# Fitting an antibody Fv to a DUF2470 domain

The target is a DUF2470 domain-containing protein from Prochlorococcaceae: MSADPLTAAVSERICKHMNDDHADAVLSYARHYGGIQQADQARMLAIHPDAMELEVDGATIRVPFDHTLGDSEDAHRTLVAMLRALPGPA

The starting binder is an antibody Fv: VH: QVQLVQSGAEVKKPGSSVKVSCKASGGTSSSSHDIWVRQAPGQGLEWMGRIRPSDGKTNYAQKFQGRVTITADKSTTTAYMELSSLRSEDTAVYYCARRTRDNALGVIRDWGQGTLVTVSS VL: DIQMTQSPSTLSASVGDRVTITCRASQSVYFLLAWYQQKPGKAPKLLIYKADELESGVPSRFSGSGSGTEFTLTISSLQPDDFATYYCQQLWYSPRTFGQGTKLEIK

Co-folded model of the target and the binder:
């Protein structure tokens, strides 16, 4: 589908997809980008143009993006790029 | 290395149910997802569904919704797949598969040996 | 559900040949694409993840490329051990659909 403006409804849709289907990726974002290497669980709470909000072991953190997200497709590409950039297994 | 050992082959009549087990042994990490994939004779791989053992949440392919039930028993490290209302087209090899929490991409590295289920009148 | 279409369905080749298998997705799956090898009577084995990264222990004659909706698996110099069926799988959407497979046969 076409890219959608990054509204609250779109943010909820993206977070649901990530939490339901990519929970291990969300945990990795918290560990690597959020700097919480000992994190045990994480959920995506919101995606804003400048950052995502994560709940990590009961606390909220903010993980900034390297640019301002323009729309839902930019959000998808950015989340996927961040996943690809994660360090591989040792 | 995790090893996944499935229950033995079964022959079933149409309209009945089958429950296939998948026991993990030898590994160290808890499963992030227990996944079931089937393969009809001479056909390709078909993703059926998965369970997340941490919270018991399931996700099933639309084709199997209402007929498949996937469960996990963390105390025995065993997952189960039950398929009801069997038809001849359900004849297939059923694979369990597993991924760990450190697998952010969700690729499947650990597969069971497969269980042949034959549905025949 | 996302459709994953492989081509060709069957490929005949000789030892030493360079072979290429394609996989097309009905919607973008970005680079979240894996390739598996399956031999008769065996479970599938992971070859490639992230569309182009080689799994540990997989021979370097295997390579992957692509992103978005079109992906390729290449075997640079076919060996006897490589005659098998190959599947792509997308990892972005649920259900995590497989391609229908490409059977690589000895010529």
């Amino acid at each position: 589908m076409s890219a959608d403006p990054l509204t609250a409804a779109v943010s909820e849709r993206i977070c649901k997809h990530m939490n339901d289907d990519h929970a291990d990726a969300v945990l990795s974002y918290a560990r690597h980008y959020g700097g919480i290497q000992q994190a045990d669980q994480a959920r995506m709470l919101a995606i804003h143009p400048d950052a995502m909000e994560l709940e990590v072991d009961g606390a909220t953190i903010r993980v900034p993006f390297d640019h301002t997200l323009g729309d839902s497709e930019d959000a998808h590409r950015t989340l996927v790029a961040m996943l690809r950039a994660l360090p591989g297994p040792a | 290395q995790v090893q996944l050992v499935q229950s033995g082959a079964e022959v079933k009549k149409p309209g009945s149910s089958v429950k296939v087990s998948c026991k993990a042994s030898g590994g160290t990490s808890s499963s992030s997802h227990d996944i079931w994939v089937r393969q009809a004779p001479g056909q390709g791989l078909e993703w059926m569904g998965r369970i997340r053992p941490s919270d018991g949440k399931t996700n099933y392919a639309q084709k199997f919704q209402g007929r498949v039930t996937i469960t996990a028993d963390k105390s025995t490290t065993t997952a189960y797949m039950e398929l009801s209302s069997l038809r001849s087209e359900d004849t297939a090899v059923y694979y369990c598969a597993r991924r760990t929490r450190d697998n952010a991409l969700g690729v499947i590295r650990d597969w069971g040996q497969g269980t042949l289920v034959t549905v025949s009148s | 559900d996302i459709q994953m279409t492989q081509s060709p369905s069957t490929l005949s080749a000789s030892v030493g040949d360079r072979v290429t298998i394609t996989c097309r997705a009905s919607q973008s799956v970005y680079f979240l694409l894996a390739w598996y090898q399956q031999k008769p009577g065996k479970a599938p084995k992971l070859l490639i993840y992230k569309a182009d990264e080689l799994e540990s222990g997989v021979p370097s004659r295997f390579s992957g490329s692509g992103s978005g909706t079109e992906f390729t698996l290449t075997i640079s110099s076919l060996q006897p051990d490589d005659f098998a069926t190959y599947y792509c799988q997308q990892l972005w959407y649920s259900p995590r659909t497989f391609g229908q497979g490409t059977k690589l046969e000895i010529k």

The site is largely helical. Target D20, D21 and D24 form an acidic patch facing several binder arginines, with target H17 and H22 alongside. Target H76, V80, L83 and R84 meet aromatic and aliphatic light-chain residues.

Numbering is sequential along each chain. All structures and binding changes here are computed rather than measured. Each step modifies the working design, the best so far, and is compared with it.

## 1. Light-chain L91H

Owing to L91H, the complex is predicted to weaken. Both leucine and histidine only graze target H22, but the binder shifts. New contacts form, while heavy-chain S32 and R101 lose hydrogen bonds to target D24 and D40, respectively. Leucine may help position the binder, and it stays.

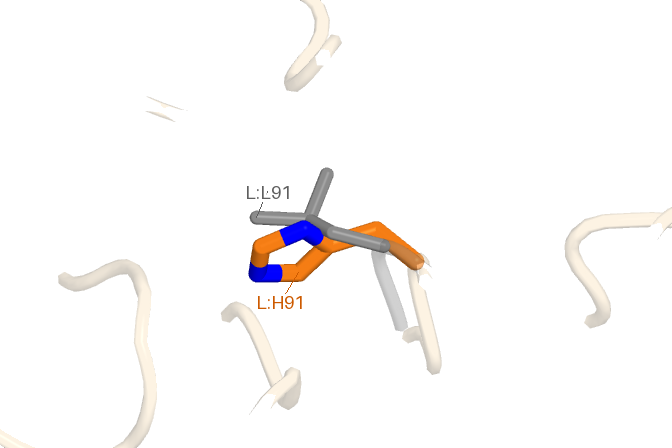
Light-chain L91H, old side chain gray and new orange, with no target residue (blue in other close-ups) near enough to draw. Only one of the repeated predictions is pictured each time, with dashes for its possible hydrogen bonds; the text follows the consensus of the predictions, so the two can differ.

## 2. Light-chain F31L + L91Y

The F31L + L91Y variant loses much of its predicted affinity. Light-chain L31 still meets target V80 and R84, and light-chain Y91 only brushes target H22. The binder shifts again and loses the same heavy-chain hydrogen bonds. This casts suspicion on position 91, although F31L may contribute. Neither mutation is kept.

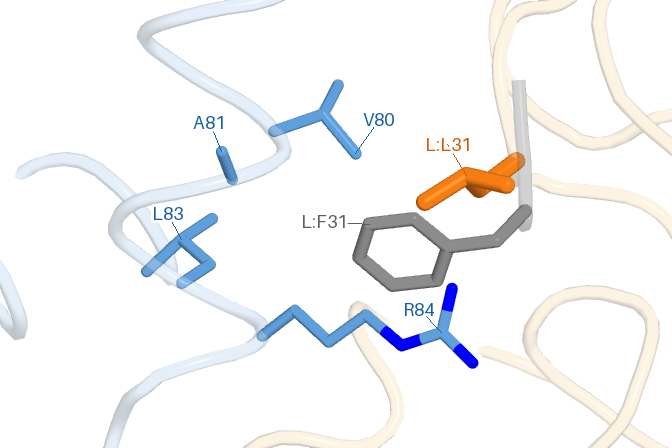
Light-chain F31L with target V80, A81, L83 and R84.

## 3. Light-chain Y93K

Modeling suggests that, upon Y93K, the binder gains affinity. Lysine rests against target H17, which tyrosine scarcely reaches, and light-chain S94 gains a hydrogen bond to target D21, although some packing elsewhere is lost. A flexible, positive side chain plausibly suits the edge of the acidic patch. Y93K enters the working design.

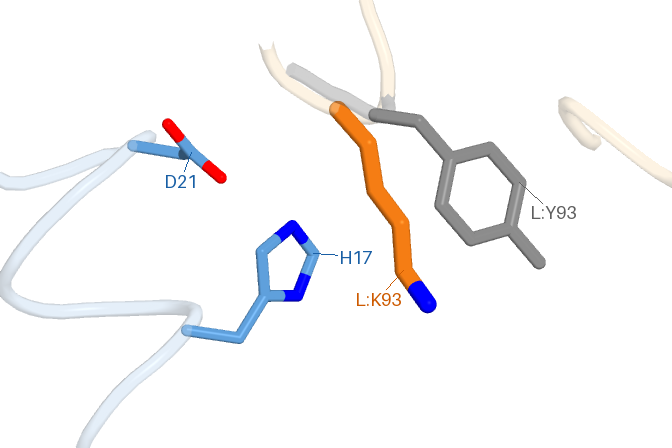
Light-chain Y93K with target H17 and D21.

## 4. Heavy-chain G106N

Here is what G106N does to this binder: it raises predicted affinity. Glycine makes no lasting target contact, whereas asparagine hydrogen-bonds to the backbone of target D21. The small amide appears to supply a missing polar partner, outweighing lost packing against target L27 and R84. G106N is carried forward.

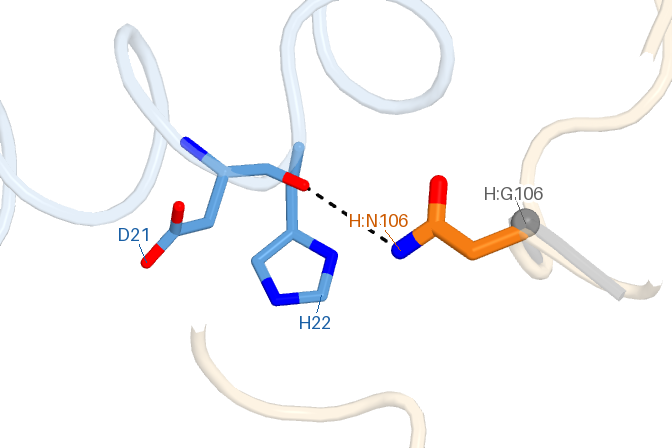
Heavy-chain G106N with target D21 and H22.

## 5. Light-chain R96K

Turn to R96K, which leaves predicted binding about the same. Arginine's hydrogen bond to the target D21 backbone gives way to simple contact with that residue, and light-chain Y30 loses its bond to target H76. Neither bond seems decisive. The working design is unchanged.

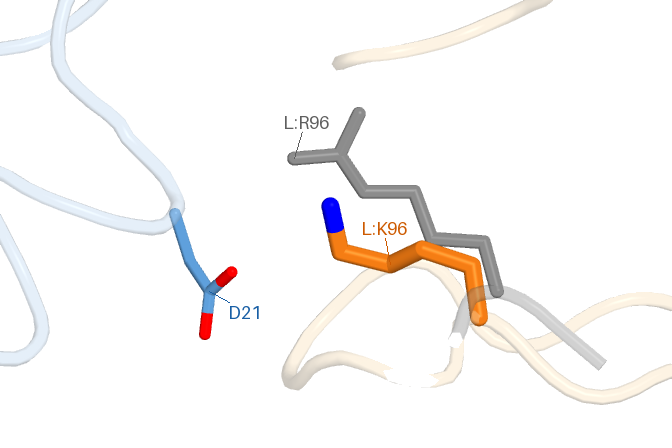
Light-chain R96K with target D21.

## 6. Heavy-chain N106L

Consider N106L, which is expected to worsen binding. Leucine resembles asparagine in size, but its side chain cannot hydrogen-bond. It loses the link to the target D21 backbone and only skims D21 and H22, while heavy-chain L105 leaves target L83. Polarity appears to matter here, and asparagine stays.

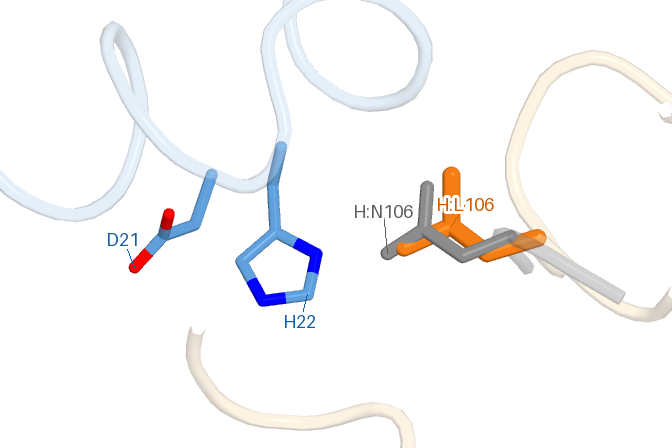
Heavy-chain N106L with target D21 and H22.

## 7. Light-chain W92F

Owing to W92F, the modeled complex weakens greatly. The residue's backbone still hydrogen-bonds to target H17 and H22, but phenylalanine lies against H17 alone, whereas tryptophan also covers target H22 and V80. The larger indole probably bridges the two parts of the site. Tryptophan is retained.

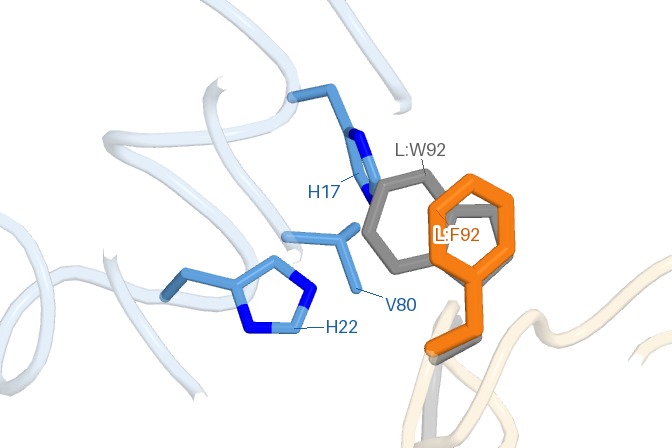
Light-chain W92F with target H17, H22 and V80.

## 8. Heavy-chain R101Y

The R101Y variant loses predicted affinity. Tyrosine preserves contact with target D24 but drops the hydrogen bond to the target D40 backbone. A new contact between heavy-chain D102 and target P89 evidently does not compensate. Arginine stays, its reach and charge likely better suited to these acidic surroundings.

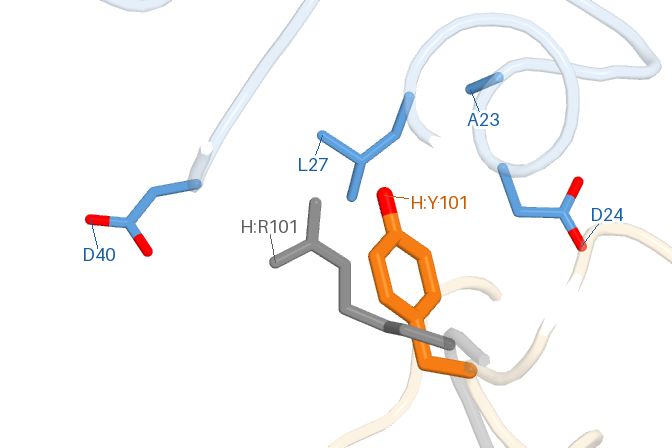
Heavy-chain R101Y with target A23, D24, L27 and D40.

## 9. Light-chain Y30K + W92L

Modeling suggests that, upon Y30K + W92L, affinity falls sharply. Lysine still meets target V80 but lacks tyrosine's hydrogen bonds to target E73 and H76, and its packing against H76. Leucine gives up tryptophan's packing, keeping only a backbone hydrogen bond to target H22. Step 7 makes W92L a likely contributor, but the cost of Y30K cannot be separated. Both are discarded.

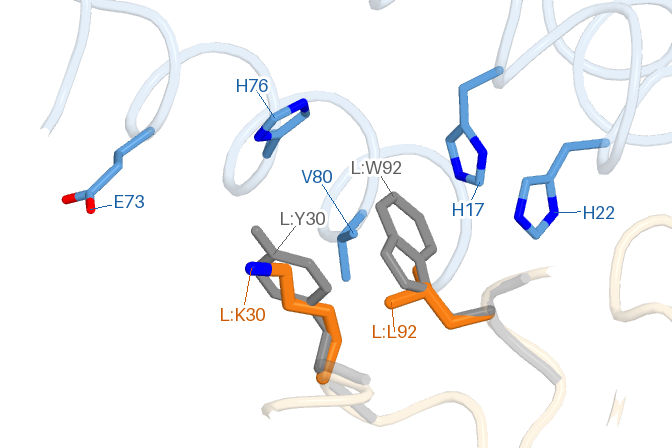
Light-chain Y30K + W92L with target H17, H22, E73, H76 and V80.

## 10. Heavy-chain R101I

The effect of R101I is to lower predicted affinity. Isoleucine holds no steady contact, losing both target D24 and the bond to the target D40 backbone. As in step 8, a neutral replacement seems unable to do arginine's work, and it is not adopted.

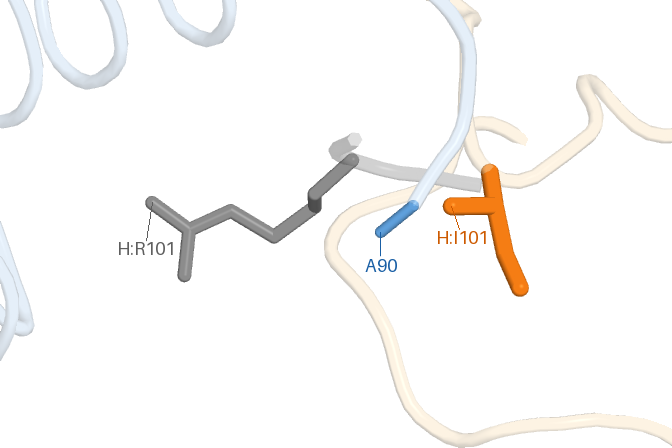
Heavy-chain R101I with target A90, the old binder superposed on the new pose.

## 11. Light-chain E53T + R96F

Turn to E53T + R96F, which is predicted to help binding. Position 53 has no stable target contact before or after. At 96, phenylalanine lies against target D21 in place of arginine's hydrogen bond to its backbone. The ring may fit better, but the contacts do not settle which mutation is responsible. Both join the working design.

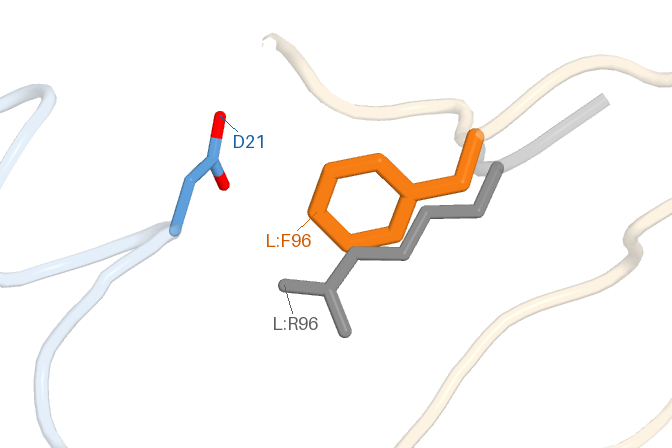
Light-chain R96F with target D21.

## 12. Light-chain S94T

Consider S94T, which leaves computed binding essentially alone. Both residues hydrogen-bond to target D21 through backbone and hydroxyl. Threonine adds packing against D21 while light-chain F96 loses it, apparently an even trade. Serine stays.

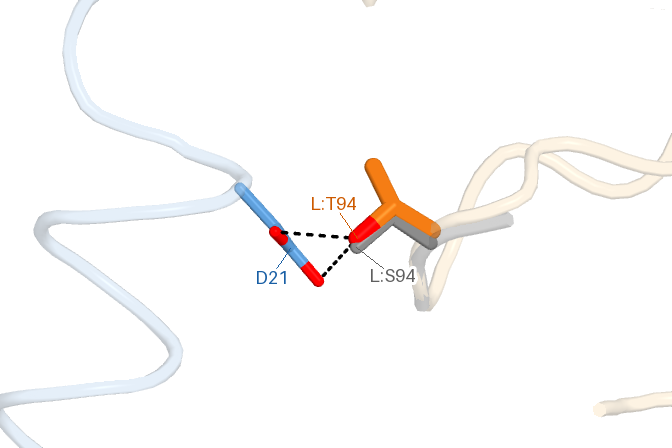
Light-chain S94T with target D21.

## 13. Heavy-chain R50S

With R50S, the complex is predicted to hold about as well as before. Serine loses arginine's hydrogen bond to the target D20 backbone and makes no replacement contact, suggesting that this bond contributes little overall. The working design keeps arginine.

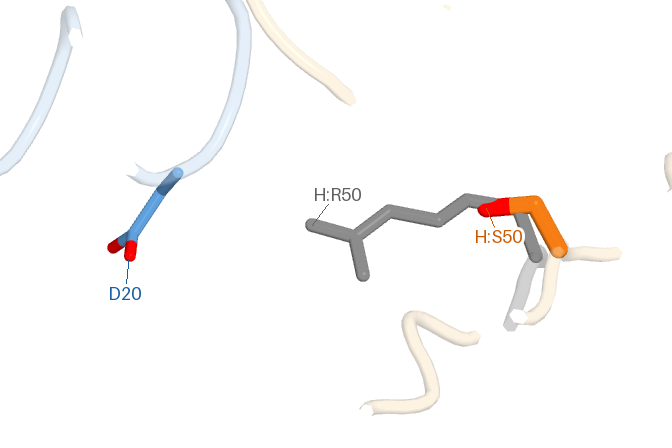
Heavy-chain R50S with target D20.

## 14. Heavy-chain H33T + D102N

The H33T + D102N variant roughly keeps its predicted affinity. Position 33 only grazes target D24 with either residue. Position 102 loses contact with target P89, while heavy-chain R52 settles against target A23. These changes may be minor or may cancel, and the pair is set aside.

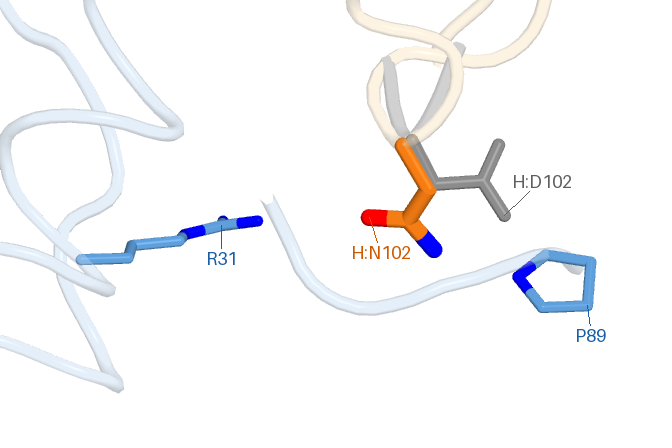
Heavy-chain D102N with target R31 and P89.

## 15. Heavy-chain N106H

Modeling suggests that, upon N106H, the binder loses affinity. Asparagine by now hydrogen-bonds to target H22 as well as the target D21 backbone. Histidine keeps both bonds and adds packing against H22, so the contacts do not explain the loss. The ring may be too bulky, and asparagine remains.

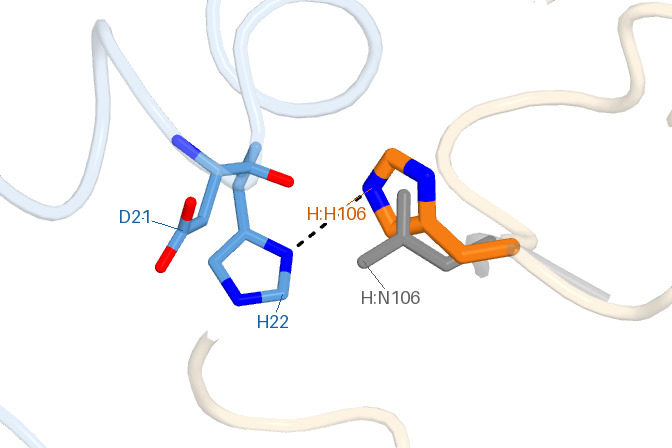
Heavy-chain N106H with target D21 and H22.

## 16. Light-chain Y49I

Here is what Y49I does: it leaves predicted affinity about unchanged. This framework position loses contact with target A90, and heavy-chain N106 loses its bond to target H22. Neither interaction appears essential. The mutation is not carried forward.

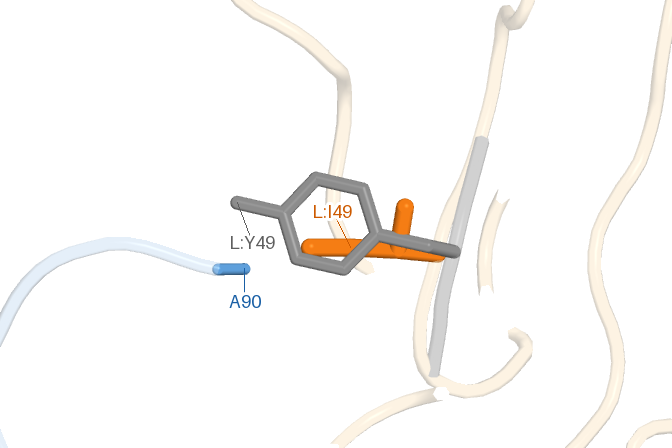
Light-chain Y49I with target A90.

## What the target asks of a binder

The best design emerges from step 11 and is predicted to bind far better than the start, with a confidently modeled interface. It carries heavy-chain G106N and light-chain E53T + Y93K + R96F.

Final sequence: VH: QVQLVQSGAEVKKPGSSVKVSCKASGGTSSSSHDIWVRQAPGQGLEWMGRIRPSDGKTNYAQKFQGRVTITADKSTTTAYMELSSLRSEDTAVYYCARRTRDNALNVIRDWGQGTLVTVSS VL: DIQMTQSPSTLSASVGDRVTITCRASQSVYFLLAWYQQKPGKAPKLLIYKADTLESGVPSRFSGSGSGTEFTLTISSLQPDDFATYYCQQLWKSPFTFGQGTKLEIK

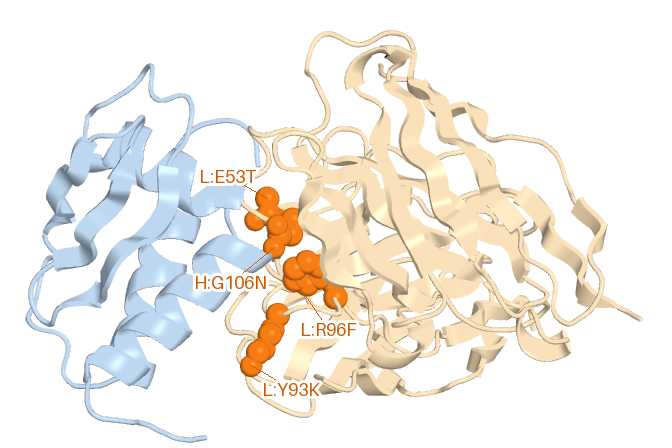
The final complex, target pale blue and binder pale orange, with side chains that differ from the start as orange spheres.

The predictions favor a broad aromatic side chain, tryptophan, at light-chain 92, spanning target H17, H22 and V80. Light-chain Y30 extends this surface to target E73 and H76, though its contribution is not tested alone.

Around the acidic patch, they favor a compact amide at heavy-chain 106, a long positive arginine at heavy-chain 101, and lysine over tyrosine at light-chain 93. Serine and threonine serve about equally at light-chain 94. Light-chain F96 is supported only in combination with T53.

The changes to avoid are shrinking light-chain W92, putting a polar ring in place of light-chain L91, replacing heavy-chain R101 with a neutral hydrophobic or aromatic residue, and making heavy-chain N106 nonpolar or bulkier. Heavy-chain R50 and light-chain Y49, by contrast, give up their contacts at little predicted cost, so a visible contact need not be one that carries the interface.